Mutating a minibinder against a YbjN domain-containing protein

The target was a YbjN domain-containing protein.

Target sequence: MKYSNLMKERIRRVRVLFKELGYDILEGEKNADTYSAGFADSKGFQSAFFIDMDSKFLEIAFTFGFSSKLTGFIRKRLEEMLKICYEFGCYMNLEKNNGEITFSIFTKLYFSGLNYYSLRDTVNDFRECIDALKELLDIQNF

Starting binder: KSVGILYEIPNLTPFERRVMEEALEEAERIIDESTDSPEETVRRAREAVERISREYGVDLSGIHILIV

Here is the predicted structure of the unmutated complex.
């Protein structure tokens, strides 16, 4: 499979910007129309980004999985989780596959507005969203 | 009260993914088979995850065992 010149340049540019922000790029996966890669800092944060050939934006995603025993726990917190995502300019998706439930937090940044500062701010807001969600989800109900 | 697992899904190598899957399976087995208190069940499941992490040298800090 071969990416267009535009796609190749977008991949190169995004990888450079993440590295300039101090992230390590984890080996990417190339599919027909999509490039994906992980990015991580030295303190243990790890997430992924995606570039689709036909898309005008870079997408960044973080995903949680959980056992079905936590369905009620998550359902009780869905409204607050949505409010947190809204506060930080993020969105979420919930999926169920083979008894495993996942929810993903996403944000996007249009290539027309992509630069060091916009990526920095987008990633920082995204990380704050994840931190707030982790705080909400790590609270034990005892 | 019950015990469940919430985990982060990072970009892992195939080896690291297999180790994570082993840890998740073992933690789930401990949770399912336990007759102990929820707190003791969590402690035992966390200990198992830590043991597997050390055995294979894979960071499994993204696995969270919760009481709900």

All structures and outcomes here were computed, not measured in an assay.

The first candidate combined K1F, L6Y, E39V and V68Y. The binder's Lys1 and Glu39 had no steady target contact, Leu6 in its first strand lay against the target's Phe64, Phe66 and Leu137, and Val68 in its second strand met Leu70 and Phe73. The candidate was predicted to bind worse, so the start remained the working design. Tyr6 lost Leu137, while the other mutated positions gained and lost no partners. A poorer fit at position 6 was possible, but the mutations could not be separated.

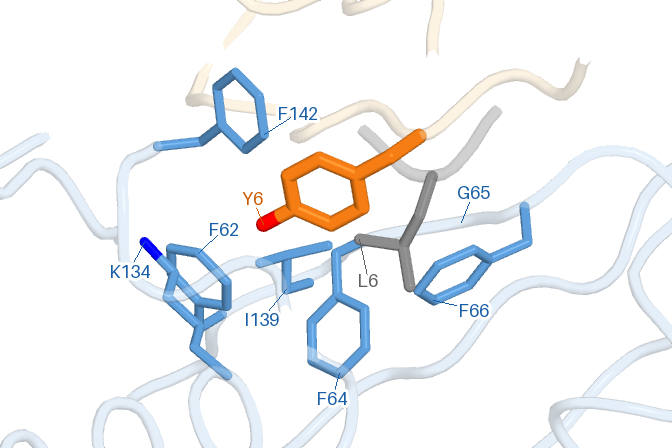
L6Y near the target's Phe64, Phe66 and Ile139, with the old side chain gray, the new one orange and target residues blue. In every panel, a dashed line is a polar contact in that particular model; the text counts only contacts that most of the models share.

Next came I9K and D32R. The binder's Ile9 shared a backbone hydrogen bond with the target's Thr63 and touched Thr63 and Phe64, while Asp32, in the first helix, formed a salt bridge with Lys69. The calculation showed no real preference, and the pair was not kept. Lys9 lost Phe64 but held the backbone bond, and Arg32 lost the bridge. Those contacts may have been dispensable, or offset by a new hydrogen bond from the binder's Asn11 to the target's Leu26.

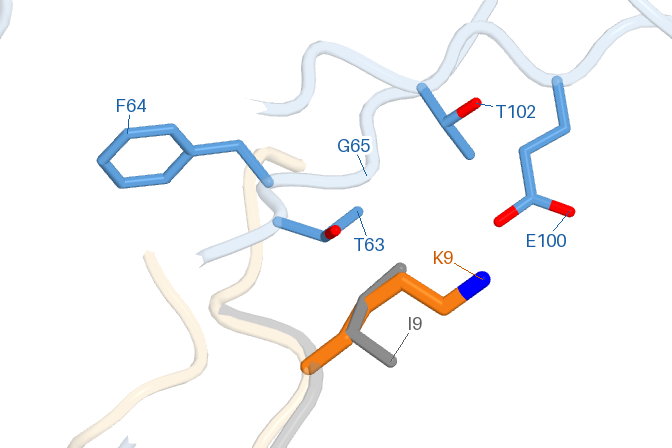
I9K beside the target's Thr63, Phe64 and Gly65.

G4A added a methyl group to the binder's first strand, where Gly4 had only grazed the target's Ser67, Lys69 and Leu70. It was expected to hurt and was dropped. Ala4 reached Leu70, but neighboring Ile5 lost its hydrogen bonds to Ser67, and Leu6 left Leu137. Even a small side chain here seemed to disturb the pairing between binder and target strands.

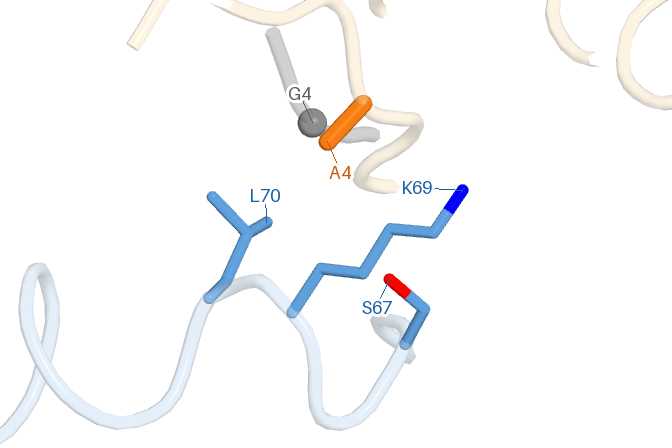
G4A near the target's Ser67, Lys69 and Leu70.

N11E changed a binder loop residue that rested on the target's Gly38 and made a backbone hydrogen bond to Gln46. Predicted binding was about the same, leaving the working design unchanged. Glu11 kept both contacts and added Gly28, but formed no salt bridge to make use of its charge.

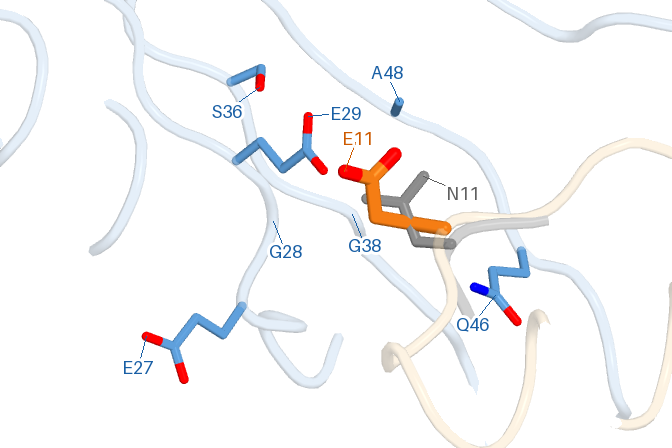
N11E near the target's Gly28, Gly38 and Gln46.

S2T and I9V both altered the binder's first strand, where Ser2 had no steady partner and Ile9 met the target's Thr63 and Phe64. The calculation favored this candidate, which became the working design. Thr2 now touched Lys69, and Val9 kept Thr63 while giving up Phe64. Threonine and valine are beta-branched and suit strands, which may have contributed, though neither was tested alone.

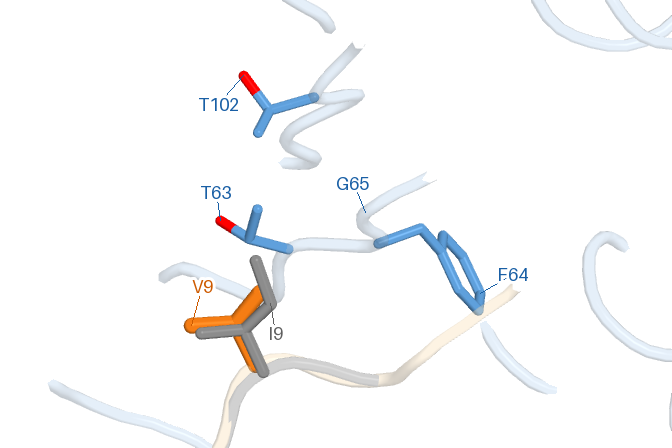
I9V beside the target's Thr63 and Phe64.

N11F placed an aromatic ring in the binder loop, where Asn11 contacted the target's Gly38 and Gln46. It was predicted to bind better and was carried forward. Phe11 retained the backbone bond and spread across Leu26, Gly28, Ser36, Ala37, Gly38 and Ala48. Glycine and alanine leave a shallow, exposed surface, which a flat ring probably covered better than asparagine or glutamate could.

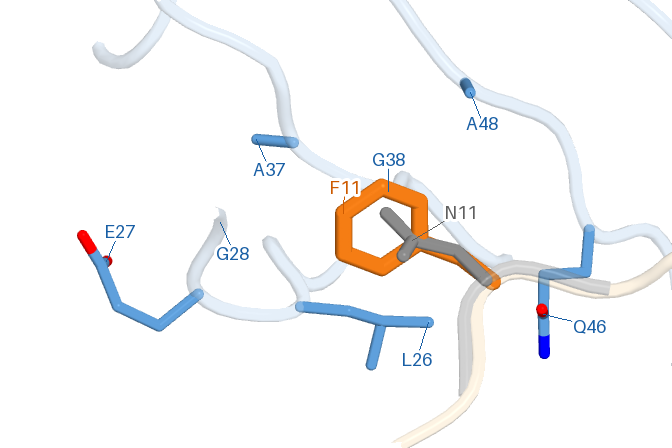
N11F among the target's Leu26, Gly28, Ala37, Gly38 and Ala48.

The following candidate carried I31F and L66E. The binder's helical Ile31 leaned on the target's Lys69, and Leu66 in the second strand sat against Phe73 and Ile139. The pair was strongly disfavored and set aside. Phe31 made no steady contact, and Glu66 exchanged its former partners for Phe142. Putting a charge into a hydrophobic patch was a plausible cost, although the change at position 31 could also have mattered.

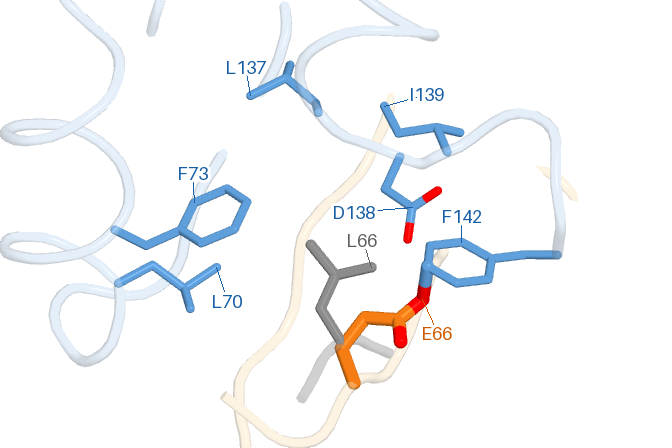
L66E near the target's Phe73, Ile139 and Phe142.

L12M, E21R, E22R and E25D changed a loop residue and three helix residues of the binder, none in steady contact with the target. Together they were expected to help, and all entered the working design. Arg21 formed a salt bridge with the target's Glu100, while the other three remained out of contact. Elsewhere, the binder's Arg17 paired with Glu29 and His64 met Phe142. A less negative helix probably suited these acidic target residues, but no single mutation could be credited.

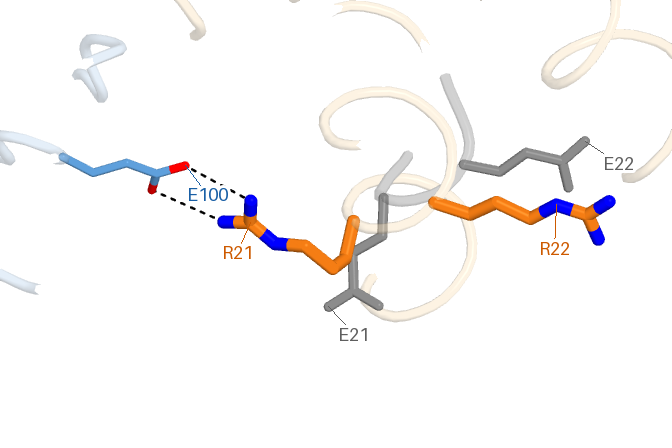
E21R and E22R with the target's Glu100.

E8F replaced a binder strand residue that lay on the target's Phe62 and Phe64 and formed a salt bridge with Lys134. It was predicted to bind far worse and was rejected. Phe8 touched all of these and Ile139 too, but could not form the bridge. Extra hydrophobic contact apparently did not make up for the charge pair.

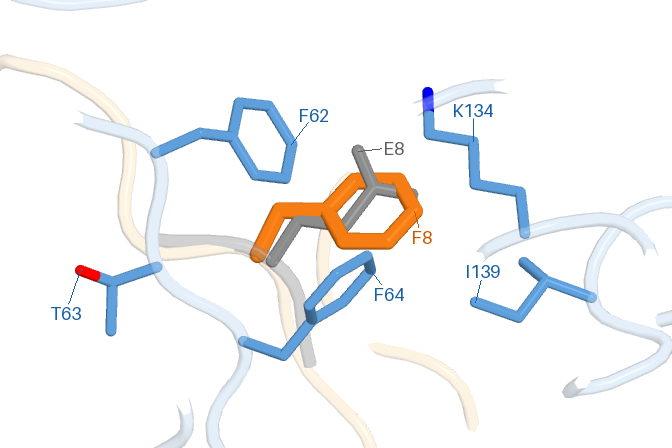
E8F among the target's Phe62, Phe64, Lys134 and Ile139.

Another candidate joined G4N, P10Y, F11I and E28Q. The binder's Gly4 and Glu28 lightly brushed the target around Ser67, Pro10 just reached Gln46, and Phe11 covered the patch around Gly38. The calculation strongly disfavored the set, and none was kept. Tyr10 settled on Gln46, Asn4 on Leu70, and Gln28 grazed Lys69. However, Ile11 touched only Gly38 and Ala48, and Ile5 again lost its bonds to Ser67. Either the shrunken loop contact or the loosened strand could have been responsible.

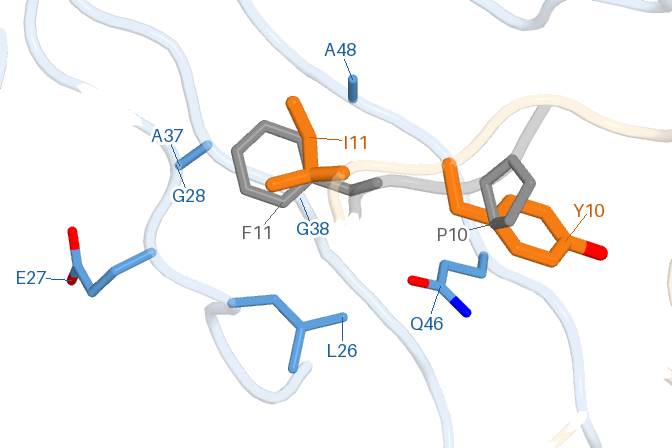
F11I and P10Y near the target's Gly38, Gln46 and Ala48.

G4D and I31M altered the binder's Gly4, which skimmed the target's loop from Ser67 to Leu70, and Ile31, which rested on Lys69. They were expected to hurt considerably and were discarded. Asp4 hydrogen-bonded to Ser67 and touched Lys69 and Leu70, but Ile5 lost part of its hold on Ser67, and both Thr2 and Met31 lacked their former contact with Lys69. The new contacts seemed to displace more useful ones.

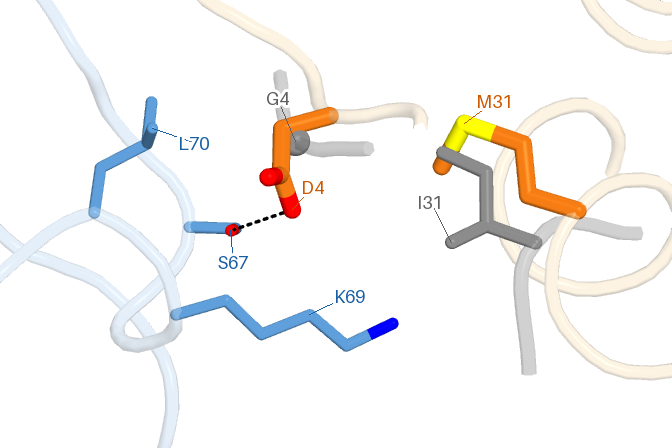
G4D and I31M near the target's Ser67, Lys69 and Leu70.

E8L came with H64G. The binder's Glu8 met the target's Phe62, Phe64 and Lys134, and His64 in the second strand lay against Ile139 and Phe142. Predicted binding was worse, so the working design stood. Leu8 kept the phenylalanines without the salt bridge, and Gly64 only grazed Phe142. Both losses may have counted.

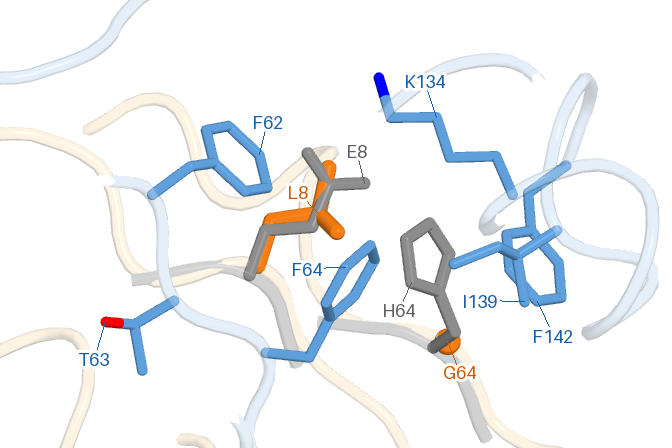
E8L and H64G near the target's Phe62, Lys134, Ile139 and Phe142.

L6Y, Y7Q, E8Y and R21Y were then combined. The binder's Leu6 touched the target's Phe66, Leu137 and Ile139, Tyr7 hydrogen-bonded to Gly65 and Glu100, and Glu8 and Arg21 formed salt bridges with Lys134 and Glu100, respectively. This candidate was predicted to bind much worse and was not adopted. Gln7 preserved its hydrogen bonds, but both bridges vanished, and Tyr6 traded Leu137 and Ile139 for Phe64. The penalty was probably shared among these changes.

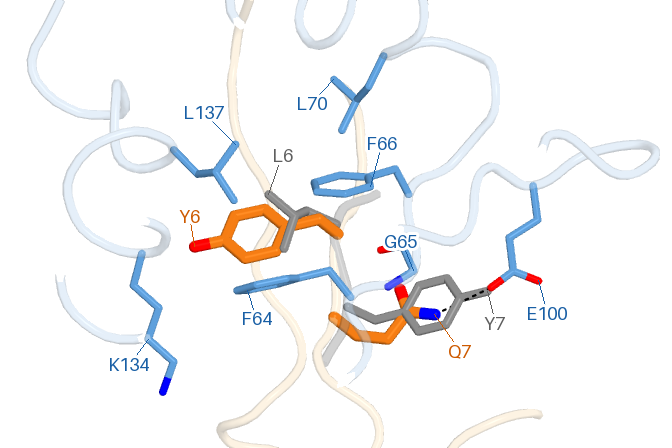
L6Y and Y7Q near the target's Gly65, Phe66, Glu100 and Leu137.

I5L changed a binder residue that touched the target's Ser67 and hydrogen-bonded to it through the backbone. The calculation was essentially indifferent, and Ile5 stayed. Leu5 lost the packing but kept the bonds, suggesting that the backbone mattered most here.

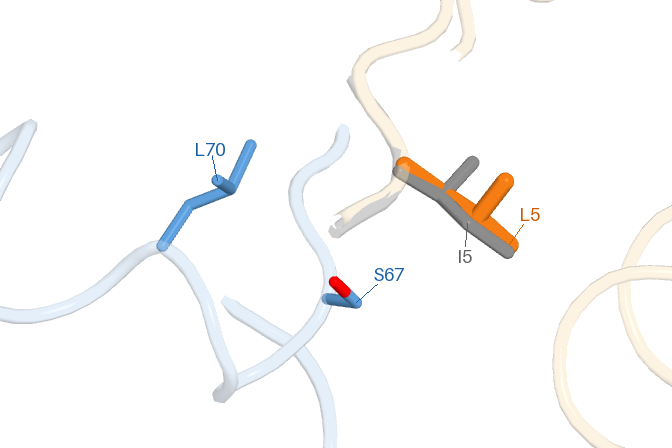
I5L beside the target's Ser67 and Leu70.

V9S and D32Y replaced the binder's Val9, paired with the target's Thr63, and Asp32, bridged to Lys69. They were disfavored and left behind. Ser9 kept its Thr63 contacts, whereas Tyr32 had no steady partner. Since the bridge had been lost earlier without a net penalty, serine's weaker preference for strands may have played a part, but the contacts did not settle this.

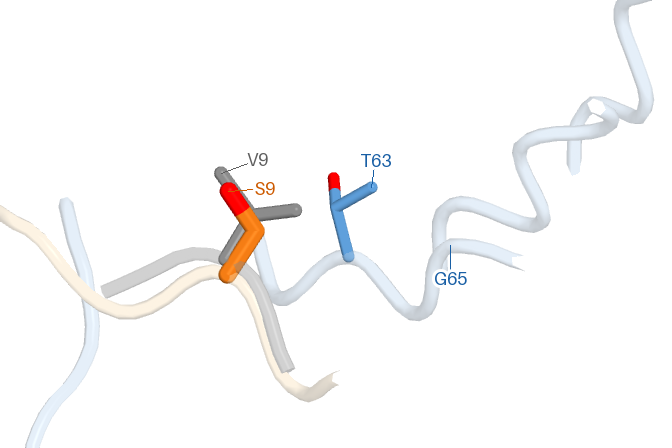
V9S beside the target's Thr63 and Gly65.

L6Y was also tried alone, replacing the binder leucine that met the target's Phe66, Leu137 and Ile139. It was expected to hurt, and leucine was retained. Tyr6 gained Phe64 but once more lost Leu137, while Glu8 slipped off Phe64 and His64 off Ile139. The larger, more polar ring probably fitted this hydrophobic site poorly.

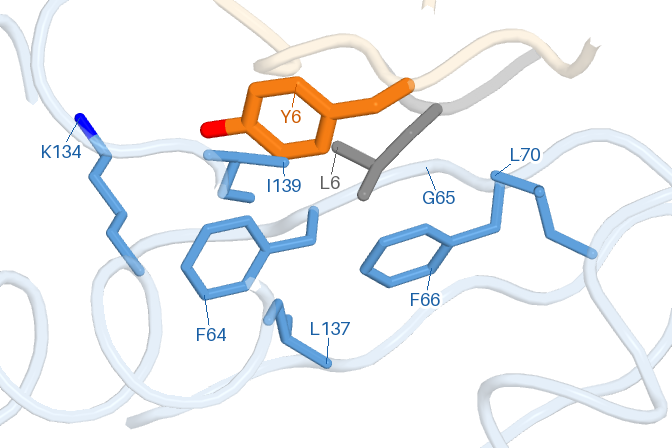
L6Y among the target's Phe64, Phe66, Leu137 and Ile139.

E8D shortened the binder side chain that lay across the target's Phe62 and Phe64 and paired with Lys134. The calculation strongly disfavored it, and Glu8 remained. Asp8 touched only Phe62 and made no salt bridge. Charge alone was apparently insufficient without glutamate's reach.

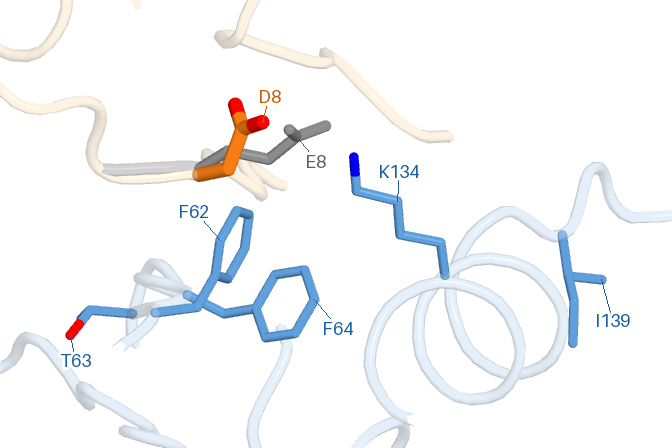
E8D near the target's Phe62, Phe64 and Lys134.

The best design overall carried S2T, I9V, N11F, L12M, E21R, E22R and E25D. It was predicted to bind far better than the start, with a confidently modelled interface.

Final binder: KTVGILYEVPFMTPFERRVMRRALDEAERIIDESTDSPEETVRRAREAVERISREYGVDLSGIHILIV

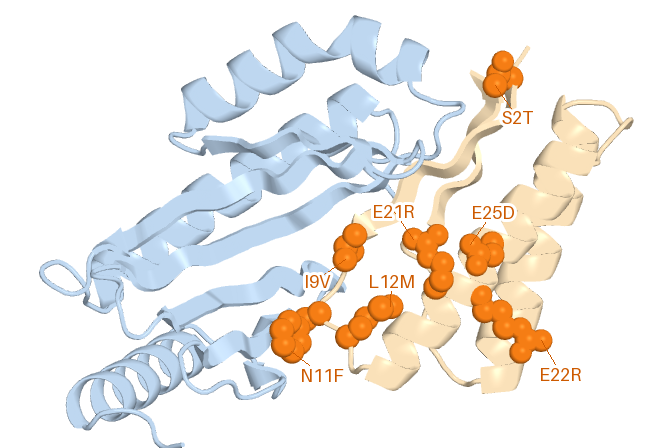
The final complex, with the target pale blue, the binder pale orange and side chains that differ from the start as orange spheres.

For this target, the predictions favored a binder strand whose positions 5, 7 and 9 paired through the backbone with the target's Ser67, Gly65 and Thr63. The clearest side-chain preferences in the binder were glycine at 4 to preserve that pairing, leucine at 6 against Phe66 and Leu137, glutamate at 8 to reach Lys134, and phenylalanine at 11 over the shallow patch around Gly38.

Combined mutations gave less certain support for the binder's Thr2 and Ile31 beside the target's Lys69, Val9 in the strand, Arg21 opposite Glu100, and His64, Leu66 and Val68 against the hydrophobic surface of Leu70, Phe73, Ile139 and Phe142. The calculation argued for avoiding a side chain at 4, tyrosine at 6, a shorter or uncharged residue at 8 and probably a charge at 66, even where these created new contacts.